The binder covered a largely hydrophobic surface of a VapC family toxin, part of a type II toxin-antitoxin system from Cyanophyceae. This surface comprised helical faces, the loops beside them and a stretch near the C-terminus. All structures and binding outcomes described here were predicted by computation, and none was measured.

The target sequence was: MNGSVYIETSIFGHLTARPTDNLIVAANIKITQDWWNEHSSSFTLYASEIVEDEAAKGDPIIAAQRLNLLQSLMLLELTEDAFELSQAFLTQSNLPLKASNDALHMALATVYNLDYLLTWNCKHMANAQIHGSSGIVMQIINLK

The starting design, a 63-residue minibinder, was: MKKLLEFTITIPDDDKDFTDESLKEYIEDLKENNAKIVREHKYVKGFIITINFKGKPHTFEVN

Structure prediction before any mutation:
Amino acid sequence: MNGSVYIETSIFGHLTARPTDNLIVAANIKITQDWWNEHSSSFTLYASEIVEDEAAKGDPIIAAQRLNLLQSLMLLELTEDAFELSQAFLTQSNLPLKASNDALHMALATVYNLDYLLTWNCKHMANAQIHGSSGIVMQIINLK
Amino acid sequence: MKKLLEFTITIPDDDKDFTDESLKEYIEDLKENNAKIVREHKYVKGFIITINFKGKPHTFEVN
């Protein structure tokens, strides 16, 4: 077994995405699908209650597709320790983690001692990695 | 088990208001604030932070 991976919500969005004319998005969708089909079985995959909540939003038909993928993953429970660490990331760190759910994903992967965090969610000016992580794709965005 | 958290931050080349002094102040702020997190949260071993500014990386640890 090659380690543990926290699968963040954006990965399921790419796995269930409809075809698009945006060439960058289409390439990212294909990279995600190839990794899932060819490599994901080599890892222990986790998601969380936060990922489930996010995956349930939006169009019900598309959300059902994301939730079907989640049924095969172990869902990490949001503990008090994870919540407290996420609040420290948001309010104390002065790192560019501006969205509370992004801080929760990072905190969950940290508290449960997972090896990797897999995400496409690069909304701000930081590339966040957990030590020993690979396959994390985040864009680095300007700090203001 | 404690995790070493790694962050990379890029200051855009076109930010004329961000200076070398701004960088030094930001590094000091990051060290102070995140050292508190290391002390207060048993799951965090430390941080490795890289700030890319004017094409140069500035890497430091917070323990």

Residues numbered up to 63 below belong to the binder, and all higher numbers to the target. Initially, the binder's first strand made backbone hydrogen bonds with target Asn127, Gln129 and His131, placing Leu5 against Phe89 and Phe7 against Leu95, Leu97 and Ala128. Its helix ran past Gln92, Ser93 and Asn94, and the following loop reached Asp81 and Leu85. Each variant was made from the running best and compared with it.

Lys2Asp/Phe7Leu was strongly favored by the calculation and became the running best. Position 2 had no stable contact in either form. Leu7 kept Leu95 as a neighbor but exchanged Leu97 and Ala128 for Met106 and Ala126, while Lys3 gained a salt bridge to Asp115. The smaller, more flexible leucine may have fitted this hydrophobic patch better, although neither change was tested alone.

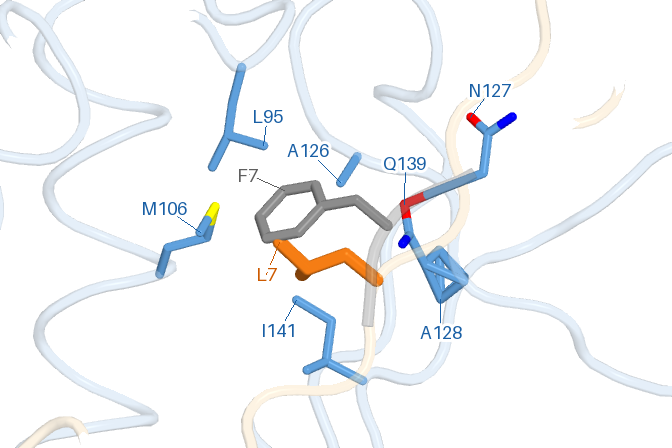
Phe7Leu near Leu95, Met106 and Ala126, with the old side chain in gray, the new in orange and target residues in blue. These views use one predicted model apiece and draw its polar contacts as dashes; the text counts only contacts that most of the models share.

With Tyr26Phe, computed binding fell sharply, and the complex could not be modelled reliably. Tyr26 had hydrogen-bonded to the backbone of Asn94. Since phenylalanine lacks only the hydroxyl, that bond probably helped to position the binder's helix.

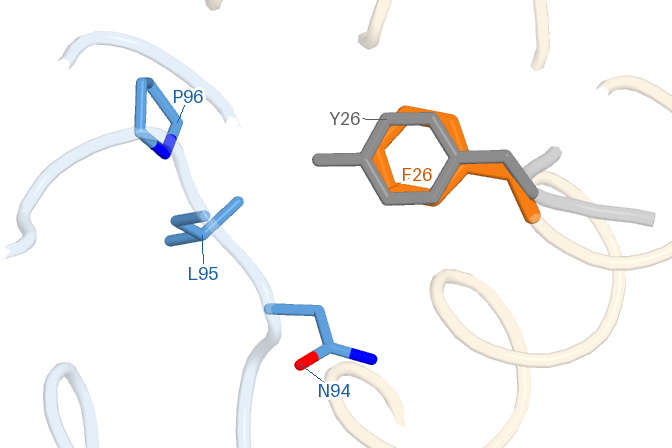
Tyr26Phe beside target Asn94, Leu95 and Pro96.

Thr8Asn/Leu30Ser was predicted to be highly deleterious and also left the binder's placement uncertain. Thr8 had paired with Asn127 through its backbone, and Leu30 had rested against Asn94. Asparagine suits a strand less well than threonine, and serine offers little packing surface, so either could have been responsible.

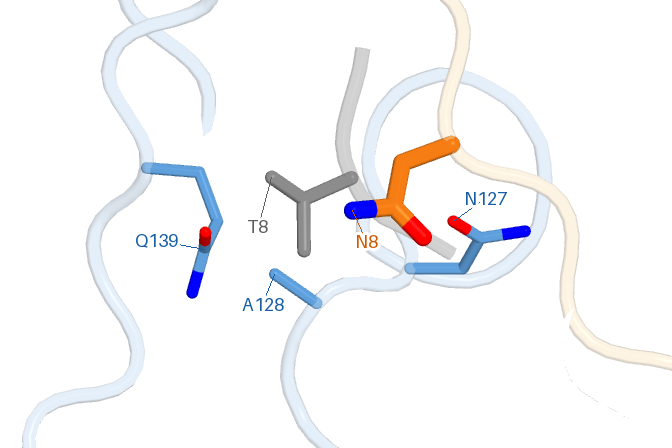
Thr8Asn with target Asn127, Ala128 and Gln139.

The predicted effect of Leu4Lys/Glu6Val/Asn34Leu was positive, and all three changes were carried forward. Lys4 lost the leucine's marginal contacts, and Val6 only grazed Met138 to Ile140, whereas Glu6 had lain against Asn142. Leu34 gave up a hydrogen bond to the Ser93 backbone but touched both Ser93 and Leu95. This added hydrophobic contact and valine's preference for strands were both plausible contributors.

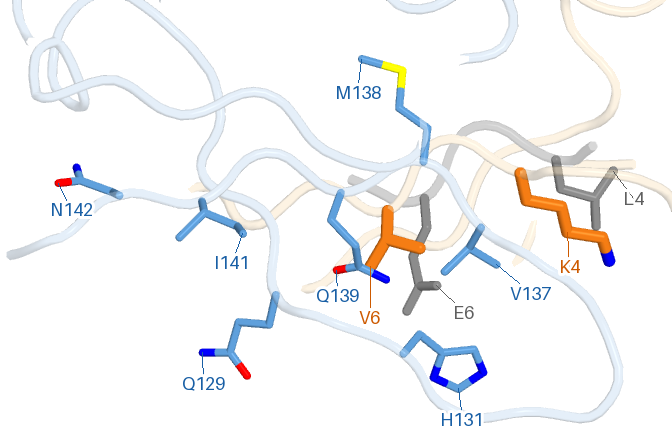
Glu6Val and Leu4Lys near target Met138, Gln139 and Asn142.

Computed binding went down with Lys4Arg/Leu7Ala. Arg4 merely brushed Gln129 to His131, and Ala7 no longer reached Leu95 or Met106. Shortening the leucine probably left hydrophobic space unfilled.

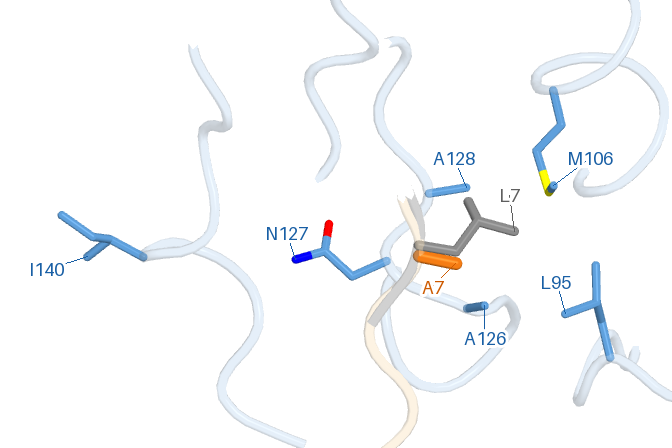
Leu7Ala among target Leu95, Met106 and Ala126.

Ile37Phe was strongly disfavored by the calculation. The ring kept the isoleucine's contacts with Ala88, Phe89 and Ser93 and added Leu85 and Gln92. However, Asn33 lost its hydrogen bond to the Gln92 backbone, and Tyr26 its packing against Asn94. The extra bulk seemed to disturb neighboring helix contacts, showing that a residue can touch more of the target without improving the design.

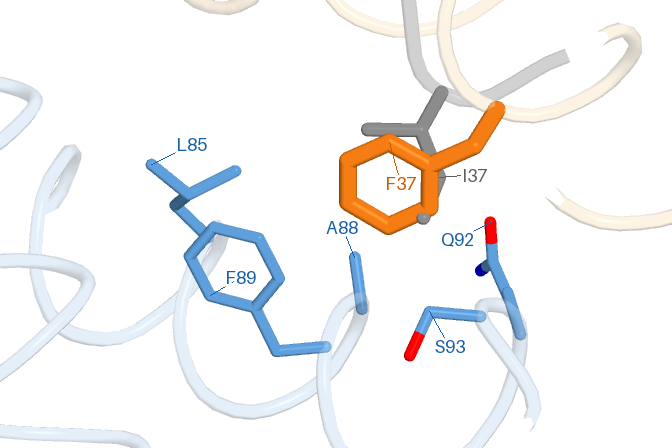
Ile37Phe against target Leu85, Ala88, Phe89, Gln92 and Ser93.

Leu5Gly/Leu7Ile/His41Asn had a negative predicted effect. The binder shifted, Gly5 lost the contact with Phe89, Ile7 retained only Leu95, and Asn41 kept Leu85 but not Ala88. Packing thinned at every changed site, and glycine may also have loosened the strand.

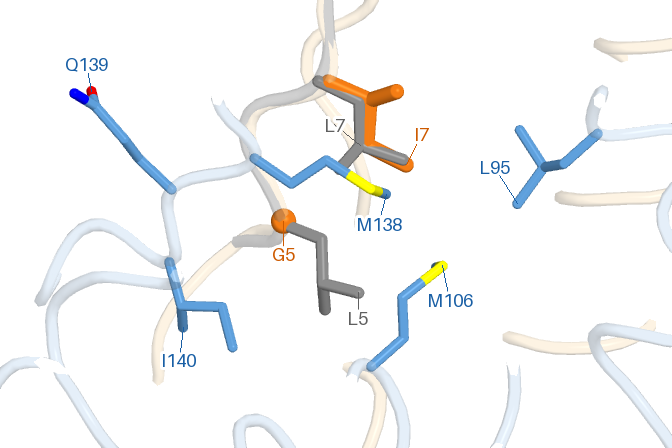
Leu7Ile and Leu5Gly near target Leu95, Met106 and Ile140, with the old binder laid onto the new pose.

Leu7Thr/Thr8Met/Tyr26Thr lowered computed binding greatly. In an altered pose, Thr7 scarcely reached Leu95, Met8 lost even the threonine's faint contacts, and Thr26 no longer engaged Asn94. The hydrogen bonds of Asp29 and Asn33 also disappeared. Threonine's hydroxyl was presumably held too close to the helix to substitute for that of tyrosine.

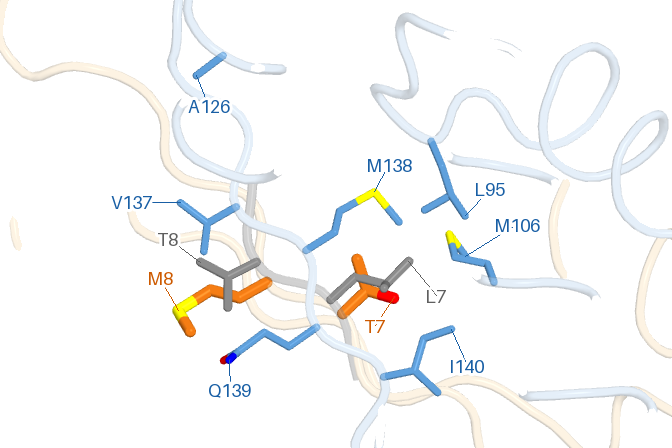
Leu7Thr and Thr8Met near target Leu95, Met106 and Ala126.

For Lys4Phe/Asp29Glu/Tyr43Glu, the predicted effect was strongly negative. The binder moved, with Phe4 only skimming Leu143 and Glu29 preserving the aspartate's hydrogen bond to Asn94. Glu43 touched Leu85 and Val111 but lost the tyrosine's hydrogen bond to Asp81. Bringing a carboxylate near that acidic residue may have added repulsion.

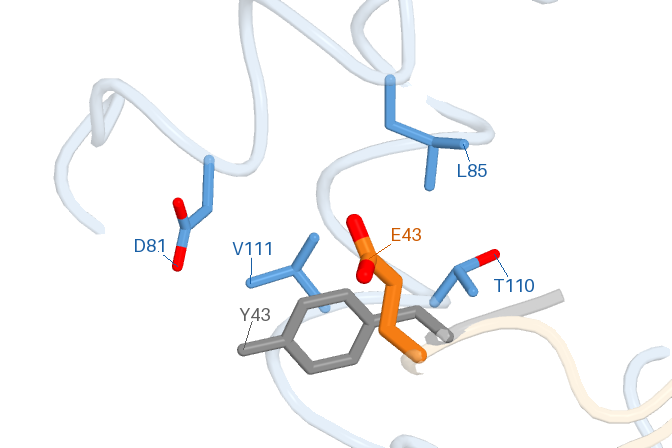
Tyr43Glu with target Asp81, Leu85, Thr110 and Val111.

Leu5Trp was predicted to be beneficial and became the running best. Where leucine had touched Phe89, tryptophan nestled among Met106, Ala109, Leu117, Met138 and Ile140 and hydrogen-bonded to Thr110, while Leu7 relinquished Met106. The indole appeared well suited to this pocket, offering a broad nonpolar face and an NH group for its polar edge. In this design, the backbones of Lys4 and Val6 paired with Met138.

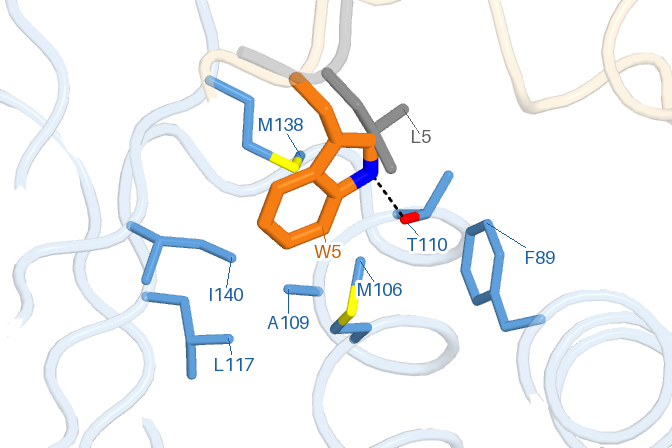
Leu5Trp among target Met106, Ala109, Thr110, Leu117, Met138 and Ile140.

The calculation strongly disfavored Asn33Gln/Ile48Asn. The longer Gln33 bonded to the backbone of Asn94 instead of Gln92, and the binder shifted, parting Lys4 and Trp5 from Met138. Position 48 had no lasting target contact in either form, so any effect there was probably indirect, perhaps through the binder's second strand.

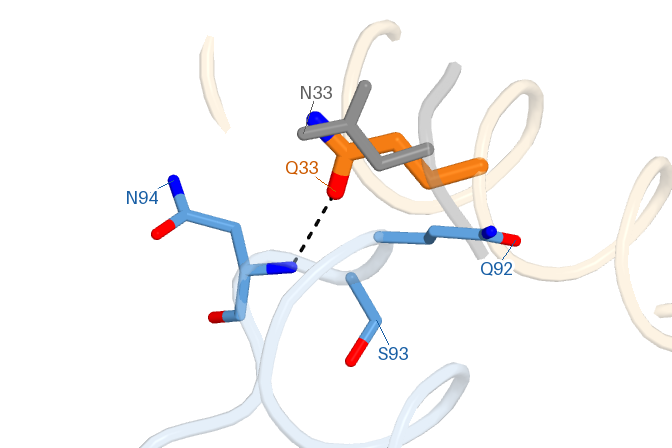
Asn33Gln beside target Gln92, Ser93 and Asn94.

Asp2Arg/Lys3Arg/Leu7His produced a large drop in computed binding. Arg2, like the aspartate, made only glancing contact. Arg3 kept the Asp115 salt bridge but left Asn113 and Ile136 for Leu143. His7 bonded to the Met125 backbone but lost Ile140, and in the displaced pose Trp5 lost Met138 and Ile140. The new polar contacts apparently did not compensate for the disrupted packing.

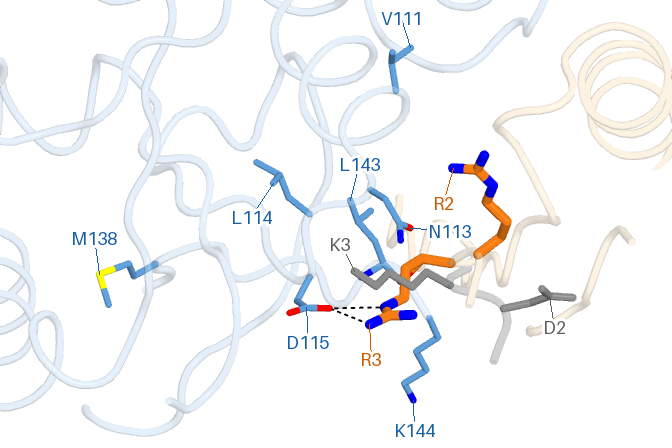
Lys3Arg and Asp2Arg near target Asn113, Asp115 and Leu143.

Lys4Asn/Thr8Asp/Leu34Glu was predicted to be severely deleterious. The binder was repositioned, with Asn4 pairing with Asn142 instead of Met138, Asp8 losing the backbone bond to Ala126, and Trp5 again leaving Met138 and Ile140. Glu34 traded the Leu95 contact for hydrogen bonds to Ser93 and Asn94. Asparagine and aspartate are poor strand formers, which may have contributed to the altered pairing.

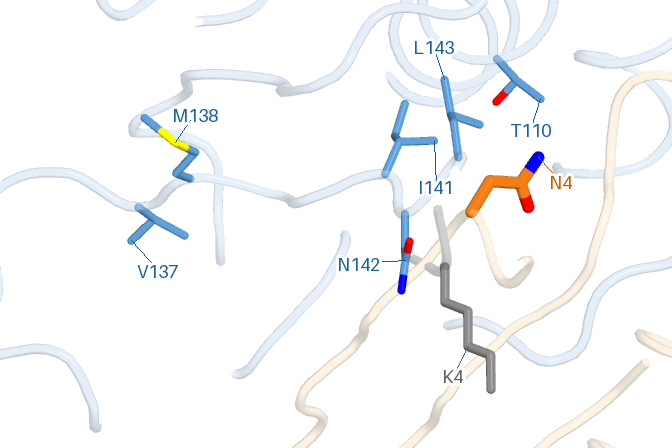
Lys4Asn near target Met138 and Asn142.

Computed binding declined steeply with Leu34Lys/Glu40Ser, and no dependable arrangement of the complex emerged. Leu34 had lain against Ser93 and Leu95, while Glu40 had only approached Gln92. A charge beside Leu95 was the likelier cause, though it was not isolated.

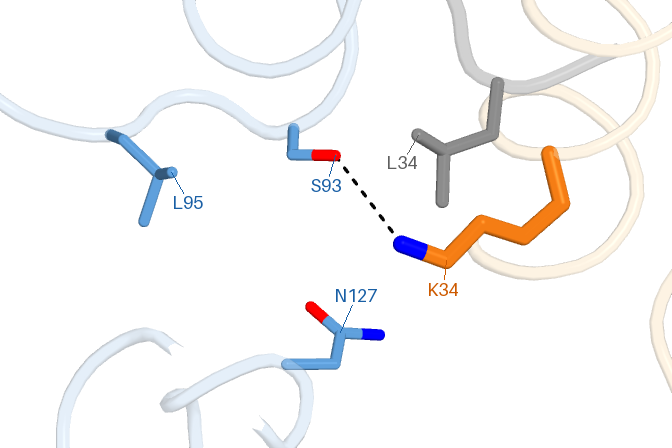
Leu34Lys with target Ser93, Leu95 and Asn127.

Lys4Met/Val6Arg/Tyr43Ala was disfavored by the calculation. As the binder shifted, Met4 paired with Leu143 rather than Met138, and Arg6 lost the valine's backbone bond to Met138 and its contacts with Ala128 and Val137. Ala43 still touched Val111 but no longer Asp81. The strand and the loop had thus both lost anchoring interactions, and either loss could explain the result.

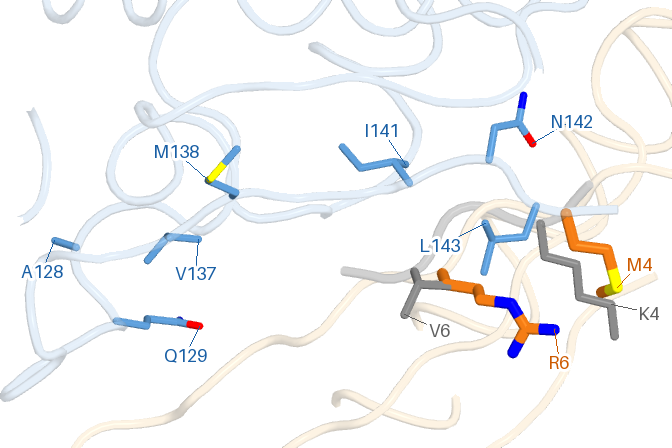
Val6Arg and Lys4Met near target Ala128, Val137, Met138 and Leu143.

Lys3Ser/Leu34Ile/Tyr43Gly had a very negative predicted effect and yielded no trustworthy model of the complex. Serine could not replace the Lys3 salt bridge to Asp115, nor glycine the Tyr43 hydrogen bond to Asp81. Any part played by the branched isoleucine near Leu95 could not be separated from these losses.

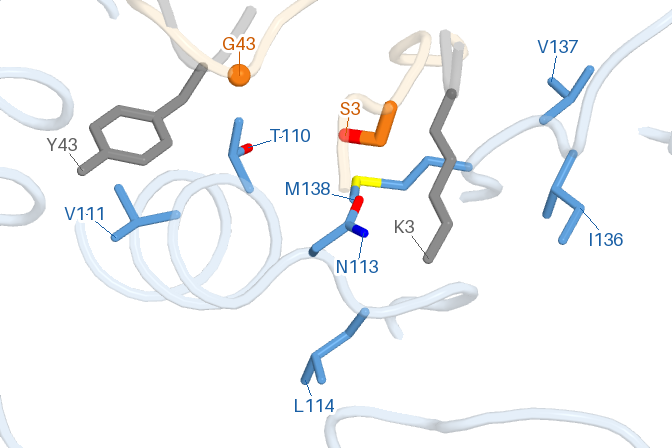
Lys3Ser and Tyr43Gly near target Val111, Asn113 and Ile136, with the variant laid onto the earlier design's pose.

Trp5Phe was predicted to be markedly deleterious. In a shifted pose, Phe5 touched Phe89, Met106, Thr110 and Ile141, but lost Ala109, Leu117, Met138, Ile140 and the hydrogen bond to Thr110. Lys4 also came unpaired from Met138. An aromatic ring was evidently not enough, suggesting that the indole's size, its NH group or both mattered.

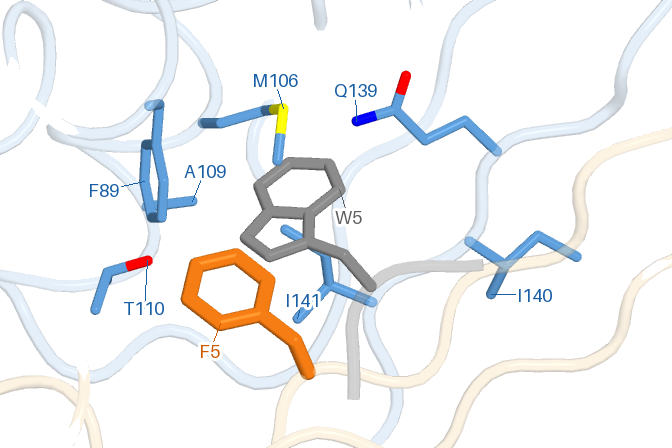
Trp5Phe among target Phe89, Met106, Thr110 and Ile141.

With Leu30Tyr/Ile37Val, computed binding went down substantially. Tyr30 added a hydrogen bond to the Asn94 backbone and a contact with Leu95, but the shorter Val37 hardly reached Ala88, Phe89 or Ser93, and Lys4 and Trp5 lost Met138. Together with Ile37Phe, this suggested a narrow size preference at position 37, although Tyr30 may have shared the blame.

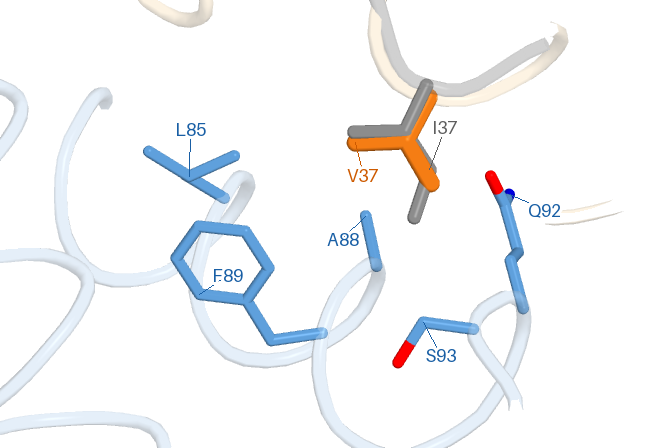
Ile37Val facing target Ala88, Phe89, Gln92 and Ser93.

The predicted effect of Lys3Gln was negative. Glutamine hydrogen-bonded to Asp115 but lacked the salt bridge and the lysine's contacts with Asn113 and Ile136, and both Lys4 and Val6 lost their pairing with Met138. The lysine's charge and reach probably helped to hold the start of the strand in place.

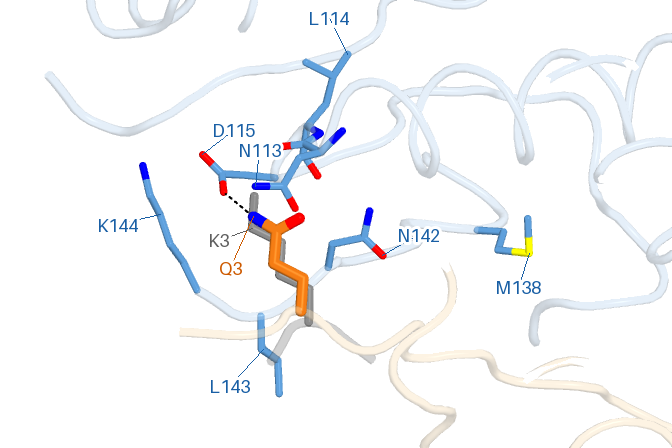
Lys3Gln near target Asn113, Asp115 and Met138.

The best design overall therefore carried Lys2Asp/Leu4Lys/Leu5Trp/Glu6Val/Phe7Leu/Asn34Leu. Its computed binding was far above that of the starting design, and its interface was modelled with confidence.

Its sequence was: MDKKWVLTITIPDDDKDFTDESLKEYIEDLKENLAKIVREHKYVKGFIITINFKGKPHTFEVN

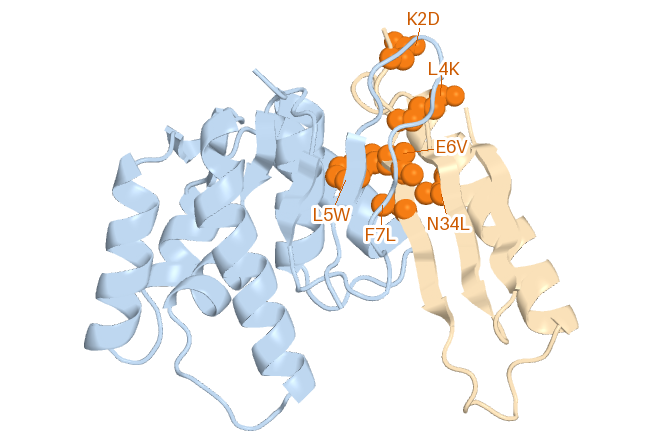
The whole final complex, with the target in pale blue, the binder in pale orange and side chains that differ from the start as orange spheres.

Against this target, the predictions favored a binder strand whose backbone paired with Met138, Ala126 and His124. Single changes supported tryptophan at position 5, filling the hydrophobic pocket and bonding to Thr110, and lysine at position 3, beside Asp115. On the helix, they supported the Tyr26 hydroxyl for the Asn94 backbone and a medium-sized aliphatic residue, isoleucine, at position 37 against Ala88 and Phe89. Evidence from combined changes was less direct, but pointed to leucines at positions 7 and 34 around Leu95, strand-forming valine and threonine at 6 and 8, Asn33 for the Gln92 backbone, and Tyr43 for Asp81. The calculations argued against shrinking these anchors, adding bulk at position 37, or placing polar or charged side chains beside Leu95. New hydrogen bonds were not predicted to pay off when they came at the cost of hydrophobic packing or of the strand's pairing with Met138.